Mutations in an antibody Fv modelled against glutaredoxin 2

The starting design was an antibody Fv whose heavy chain (HC) lay across strands of glutaredoxin 2 from Actinomycetes, while its light chain (LC) met an adjoining loop and helix. Every structure and binding effect described here came from computation rather than experiment.

Target: MKATLGITLIGRQGCHLCEEAQNILAGVIARFAAENPLIEYVIDDVDVDSDLELRDKYSDEVPVLLINGQQVAFLKFDADRIYSRLGDFAKN

Starting design: VH: QVQLVQSGAEVKKPGASVKVSCKVSGYTLNGRLIHWVRQAPGKGLEWMGGFDVLEFKTIYAQKFQGRVTMTEDTSTDTAYMELSSLRSEDTAVYYCATRKPGSRGLYTLDPWGQGTLVTVSS VL: QSVVTQPPSVSAAPGQKVTISCSGSSSNIGGNSVSWYQQLPGTAPKLLIYDDNQRPSGIPDRFSGSKSGTSATLGITGLQTGDEADYYCGTWDSSLKAYVFGGGTKLTVL

Predicted structure:
Amino acid sequence: MKATLGITLIGRQGCHLCEEAQNILAGVIARFAAENPLIEYVIDDVDVDSDLELRDKYSDEVPVLLINGQQVAFLKFDADRIYSRLGDFAKN
Amino acid sequence: QVQLVQSGAEVKKPGASVKVSCKVSGYTLNGRLIHWVRQAPGKGLEWMGGFDVLEFKTIYAQKFQGRVTMTEDTSTDTAYMELSSLRSEDTAVYYCATRKPGSRGLYTLDPWGQGTLVTVSS
Amino acid sequence: QSVVTQPPSVSAAPGQKVTISCSGSSSNIGGNSVSWYQQLPGTAPKLLIYDDNQRPSGIPDRFSGSKSGTSATLGITGLQTGDEADYYCGTWDSSLKAYVFGGGTKLTVL
């Protein structure tokens, strides 16, 4: 059975920080997946304005990164920290 | 393109269980965000549950909580919906559908499987 | 008994236009994206409109969607006999924590 790693980026259309975060995240995922080829990845981009609960919780914090449903980064993304957190979730 | 092909029609007796399969194929990382919707004969659409990317788990409509289990087998790209303790009012066409990639709505459903008729009679 | 209400039927002649309404509350239509689904007789539902007013690829522009407050509207112009179908609105309800469909509207083209 494959381990599954859920990666969700919450952003907003026209958000400059969200575009930067997406670029950082794409690089981190590519690096991590190359070193962890047996993990199954579920990757999704979510619009914070799509849902009342998302707006209430995240509207002032986008971009937000969730790994397996848990918030691990917001606003400014750090590639090495995100890589480390992917490793933490993959151990479970 | 993502395609959803469901298992064939089933006839069940009250009290039994049914397990419907939904094979997912095509290009998408979100093709496994499966939801299940049913439609009793002559009636409207009723959402039963599906995989919620935000909670990273399956969520169920309260009406079906305790009777329904939705699972995925990633080795075969197949999703399953199992409904137990069947009653005659569970007679319906059961659809699988995926969350549409790129939509703002978390629960926008596109595409849909062809449907599976489950008949519950004594 | 859906928390989102649609008229049970509408009709109009070929070439004319109709609107189909979908009425809800702040916990569903008022706060969340609305989709419309077409179900031709004997077939699976098909996504017609998403995110209130967006058309998927392959859906002609004579289909349109709009939303105001807690109501959504599907518009269909240039009616064709092939448009005879059931039409459902769908949206998330944040209070029920469930996806909800309207009761459906049967369109007859006379």

With each chain numbered sequentially, HC R32 and R99 formed salt bridges with target E40 and D44, respectively. HC L29, L54, F56 and L106 supplied nonpolar contacts, and HC R104 lay against target D47. The LC engaged target L52, E53 and R55. Each variant was built on and compared with the best design so far, called the reference.

The first variant combined S to N at LC position 26 with S to T at LC position 33, where the serines grazed target L52 and S50, respectively. It ranked about the same and was not kept. LC T33 rested more fully against target S50, without evident benefit.

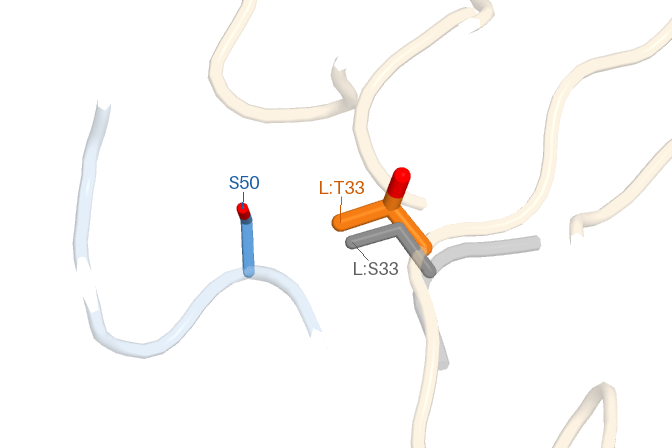
S to T at LC position 33 beside target S50, with the old side chain gray, the new one orange and the target blue. Dashes in these pictures mark polar contacts in a single prediction; the description keeps to bonds found in a majority of the models.

S to F at LC position 26, near target L52, was paired with G to K at LC position 31, whose backbone hydrogen-bonded to target R55. The variant came out behind in the prediction and could not be placed reliably. Either larger side chain may have crowded this edge of the interface.

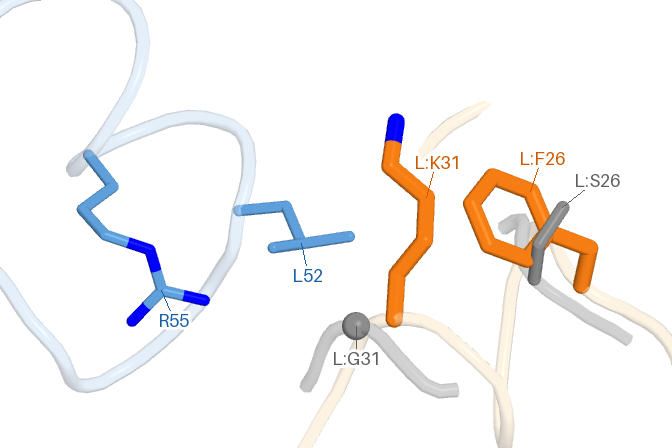
G to K at LC position 31 and S to F at LC position 26, with target L52 and R55.

L to F at HC position 29 replaced a leucine resting on target I43. The variant ranked better and became the reference. Phenylalanine kept the same partner, and its broad ring probably covered that nonpolar side chain more fully.

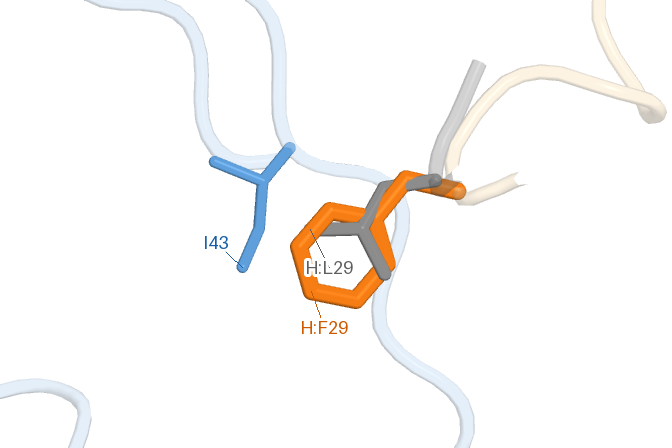
L to F at HC position 29, with target I43.

R to N at HC position 104 altered a residue that lay against target D47 and hydrogen-bonded through its backbone to target S50. The predicted loss was large. No dependable binding arrangement emerged, leaving the cause uncertain.

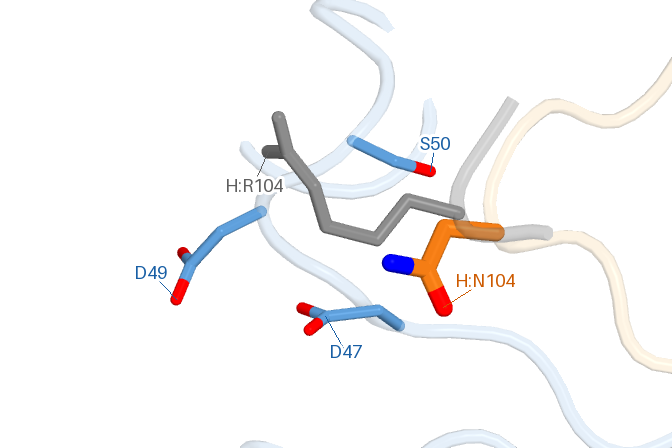
R to N at HC position 104, with target D47, D49 and S50.

R to K at HC position 104 replaced the same arginine beside target D47 and S50. The prediction was essentially unchanged, and arginine stayed. Lysine preserved both contacts and also reached target Q13, as might be expected of another long, positive side chain.

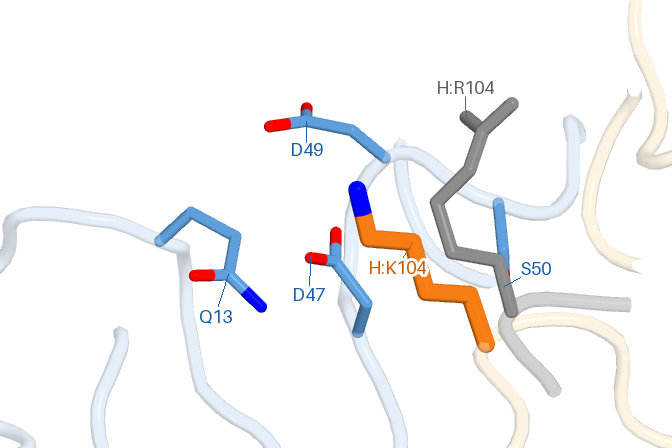
R to K at HC position 104, with target Q13, D47, D49 and S50.

S to A at LC position 33 changed a serine that, in the current reference, hydrogen-bonded to the backbone of target S50 through both its own backbone and its side chain. By the model, the variant was far less likely to bind, and its placement was uncertain. The earlier tolerance of threonine suggested that the hydroxyl group mattered.

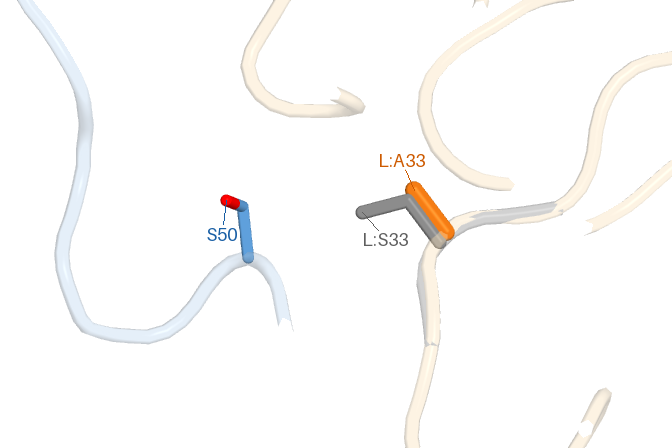
S to A at LC position 33, with target S50.

L to S at HC position 54 exchanged a leucine that leaned on the target's own L54. The variant ranked far worse and had no well-defined pose. Small, polar serine probably left this hydrophobic patch uncovered.

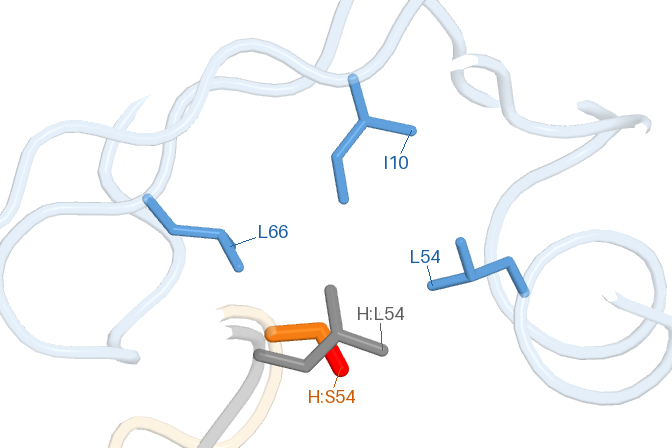
L to S at HC position 54, with target I10, L54 and L66.

R to T at HC position 104 again changed the arginine contacting target D47 and S50. It came out about level and was not adopted. Threonine kept both contacts and added a backbone-to-backbone hydrogen bond with target D47. Positive charge therefore seemed dispensable and backbone placement more important, although the contacts did not explain why asparagine had fared so poorly.

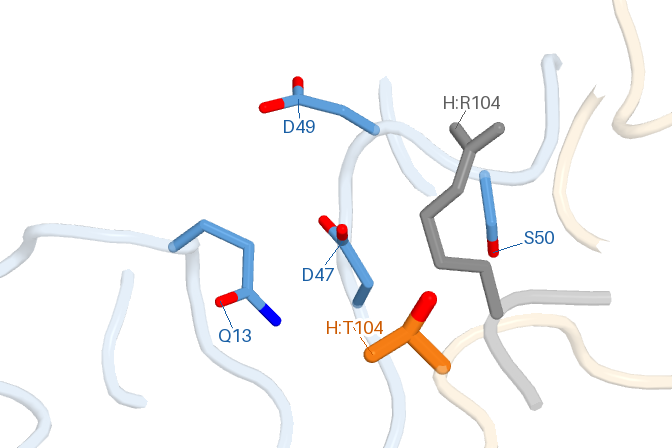
R to T at HC position 104, with target Q13, D47, D49 and S50.

G to M at LC position 31 came with W to N at LC position 92. The glycine backbone had hydrogen-bonded to target L52 and R55, while the tryptophan skimmed target D51 and E53. The pair was predicted to weaken binding greatly and yielded no trustworthy pose. Glycine may permit a necessary loop shape, or tryptophan may brace neighbouring loops, but the effects could not be separated.

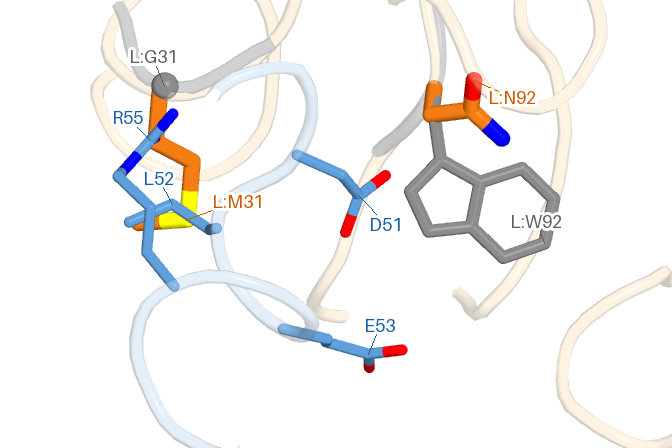
G to M at LC position 31 and W to N at LC position 92, laid onto the earlier design's pose, with target D51, L52, E53 and R55.

F to L at HC position 56 replaced a ring lying on target G6 and N68. The variant came out far behind in the prediction, with its position unresolved. Because glycine has no side chain, the target probably offered a shallow surface better covered by a flat ring than by branched leucine.

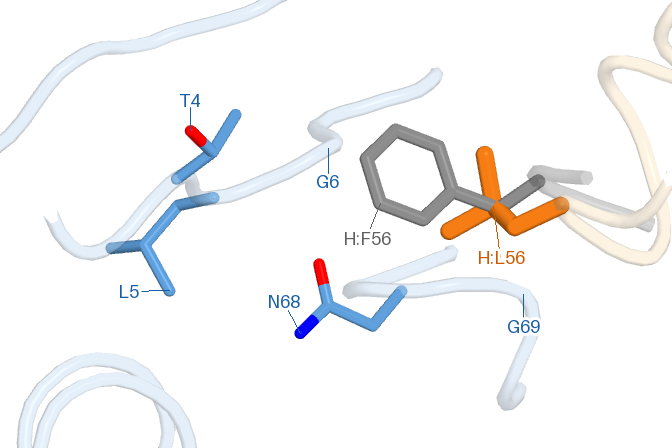
F to L at HC position 56, with target G6, N68 and their neighbours.

V to I at HC position 53 lengthened a side chain in marginal contact with target T8, D44 and V46. This brought a predicted gain and was carried forward. Isoleucine still touched only lightly, now also reaching target G69. Elsewhere, the HC L106 backbone gained a hydrogen bond to target D51 and HC R32 lost contact with target V42, so the benefit may have come from a small reseating of the Fv.

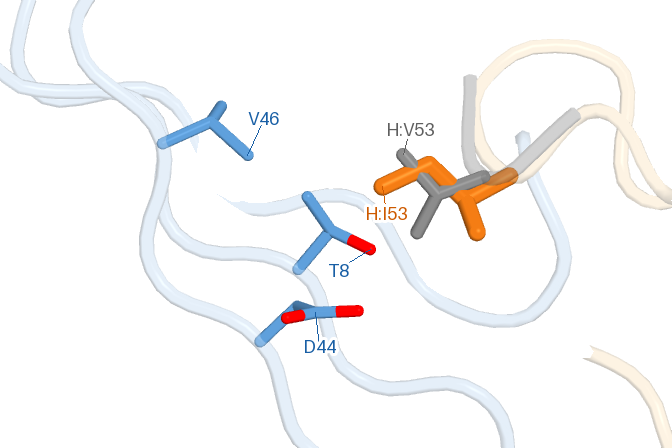
V to I at HC position 53, with target T8, D44 and V46.

R to L at HC position 99 replaced the salt-bridge partner of target D44. The variant ranked far worse. Leucine made no persistent target contact, presumably leaving the aspartate without a compensating charge.

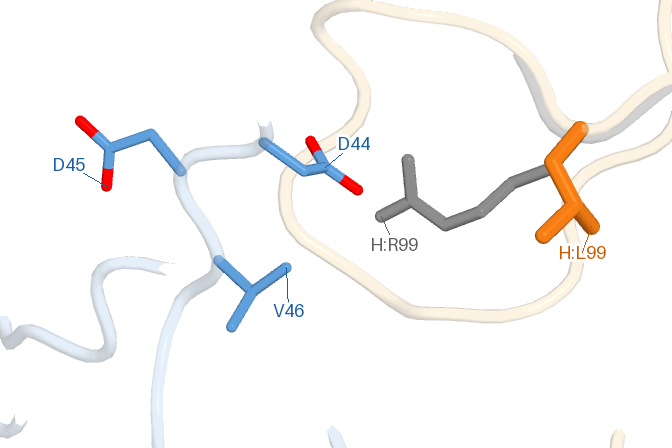
R to L at HC position 99, with target D44, D45 and V46.

G to R at HC position 31 added a side chain where glycine had made no lasting target contact. The variant was far more likely to bind, by the model, and became the reference. Arginine hydrogen-bonded to target T4, lay across E40 and V42, and paired its backbone with that of Y41. HC F29 gained packing against target A33 and I43, and HC N30 bonded to the I43 backbone, while HC R32 lost contact with target T4. The whole loop appeared to have settled along the target strand.

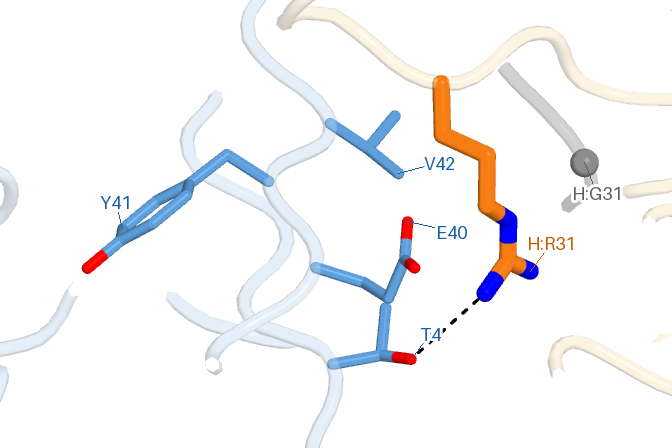
G to R at HC position 31, with the old binder laid onto the new pose beside target T4, E40, Y41 and V42.

F to I at HC position 29 was combined with L to W at HC position 54. The phenylalanine had touched target A33, Y41 and I43, and the leucine target L54. A large predicted loss followed, with no reliable pose. Reduced packing by isoleucine, crowding by tryptophan, or both could have been responsible.

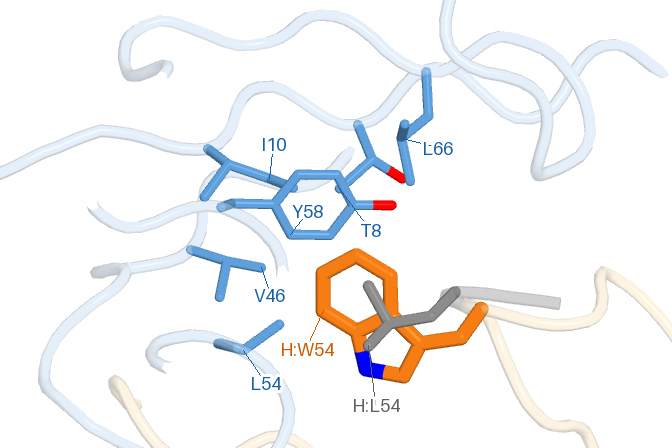
L to W at HC position 54, with target T8, I10, V46, L54, Y58 and L66.

R to M at HC position 31 exchanged the arginine engaging target T4, E40, Y41 and V42. The variant ranked far worse. Methionine retained only the V42 contact, while HC F29 lost its packing against target Y41 and HC N30 against target I43. Length alone seemed insufficient without arginine's charged, hydrogen-bonding tip.

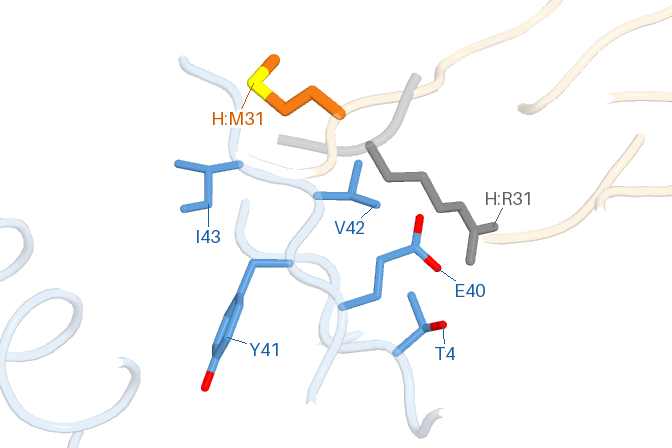
R to M at HC position 31, with target T4, E40, Y41, V42 and I43.

N to A at HC position 30 changed a residue that rested on target I43 and hydrogen-bonded to its backbone. The mutation was predicted to weaken binding. Alanine only brushed target V42, and new packing of HC I53 against target D44 apparently did not make up for the missing amide.

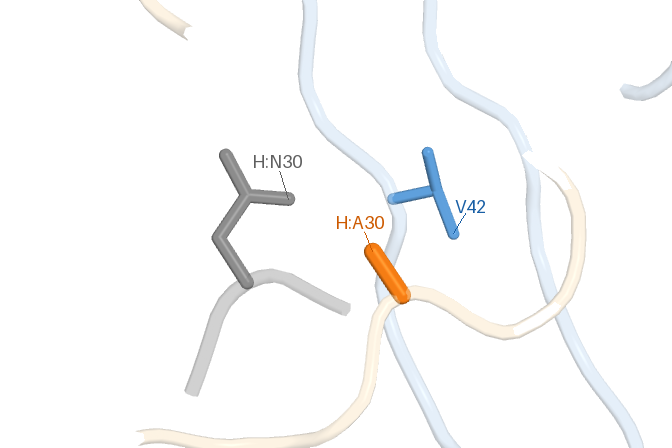
N to A at HC position 30, with the old binder laid onto the new pose beside target V42.

F to P at HC position 56 accompanied L to S at HC position 106. The phenylalanine had covered target G6 and N68, and the leucine had contacted target V46, D51 and L54, with a backbone hydrogen bond to D51. The variant came out far behind in the prediction. Proline sat against target N68 and G69, serine scarcely reached target S50, and HC R31 lost its contacts with target T4 and E40. Shrinking both hydrophobic side chains probably loosened the wider interface, though neither mutation was tested alone.

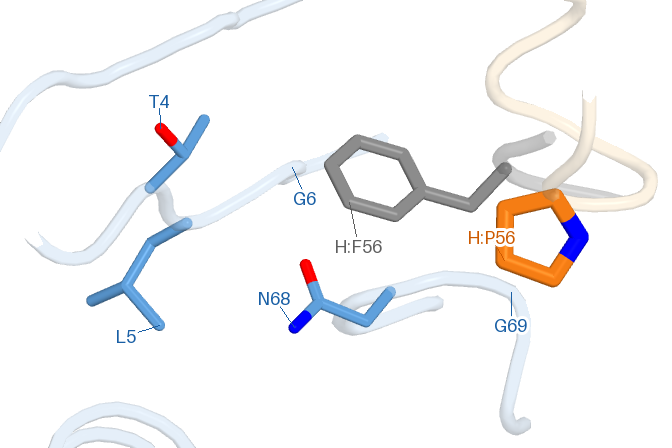
F to P at HC position 56, with target T4, L5, G6, N68 and G69.

Y to W at HC position 107 was joined by S to E at LC position 26, where the old residues lightly touched target D51 and L52, respectively. The variant ranked better, and both mutations were kept. The new residues remained peripheral, but LC W92 and S94 gained hydrogen bonds to target E53, and HC I53 settled against target D44. The benefit was probably indirect and could not be assigned to either mutation.

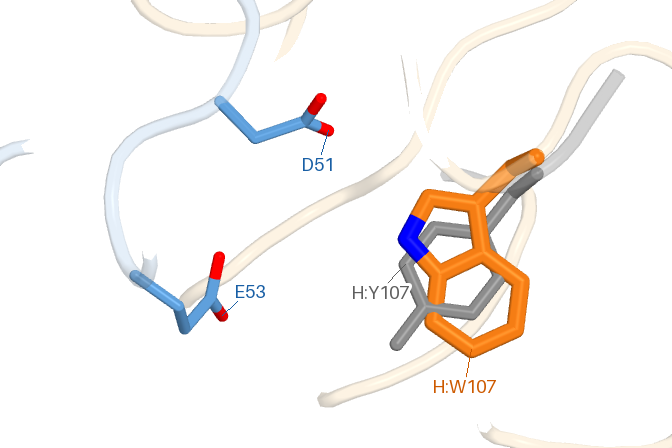
Y to W at HC position 107, with target D51 and E53.

That variant was the best overall, ranking far better than the starting design, with a confidently predicted interface. It carried L to F at position 29, G to R at position 31, V to I at position 53 and Y to W at position 107 in the HC, and S to E at position 26 in the LC.

Final design: VH: QVQLVQSGAEVKKPGASVKVSCKVSGYTFNRRLIHWVRQAPGKGLEWMGGFDILEFKTIYAQKFQGRVTMTEDTSTDTAYMELSSLRSEDTAVYYCATRKPGSRGLWTLDPWGQGTLVTVSS VL: QSVVTQPPSVSAAPGQKVTISCSGSESNIGGNSVSWYQQLPGTAPKLLIYDDNQRPSGIPDRFSGSKSGTSATLGITGLQTGDEADYYCGTWDSSLKAYVFGGGTKLTVL

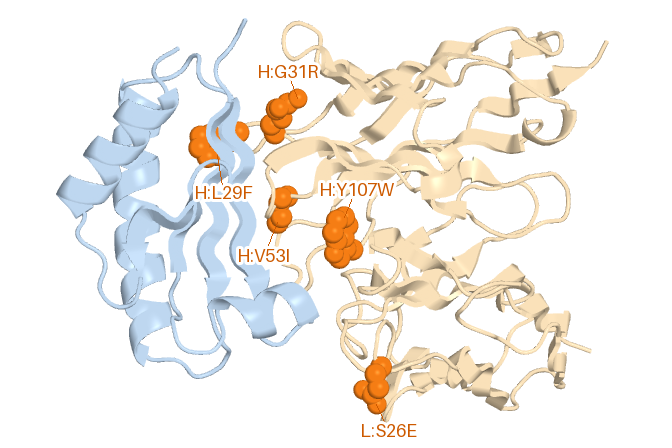
The final complex, with the target pale blue, the binder pale orange and the side chains that differ from the start as orange spheres.

The predictions favored a binder that followed the target strand from E40 to I43, with an aromatic ring at HC 29, a hydrogen-bonding amide at HC 30 and arginine at HC 31. They also favored arginine at HC 99 opposite target D44, a flat ring at HC 56 over target G6, isoleucine at HC 53, and leucines at HC 54 and probably HC 106 against target L54. Around target S50 to E53, the preferred contacts were largely hydrogen bonds, apparently supported by a hydroxyl-bearing residue at LC 33 and, less certainly, glycine at LC 31. HC 104 accepted arginine, lysine or threonine, but not asparagine. By the model, the changes to avoid were shrinking the hydrophobic anchors, stripping the polar groups from HC 30 or LC 33, and making HC 31 or HC 99 nonpolar.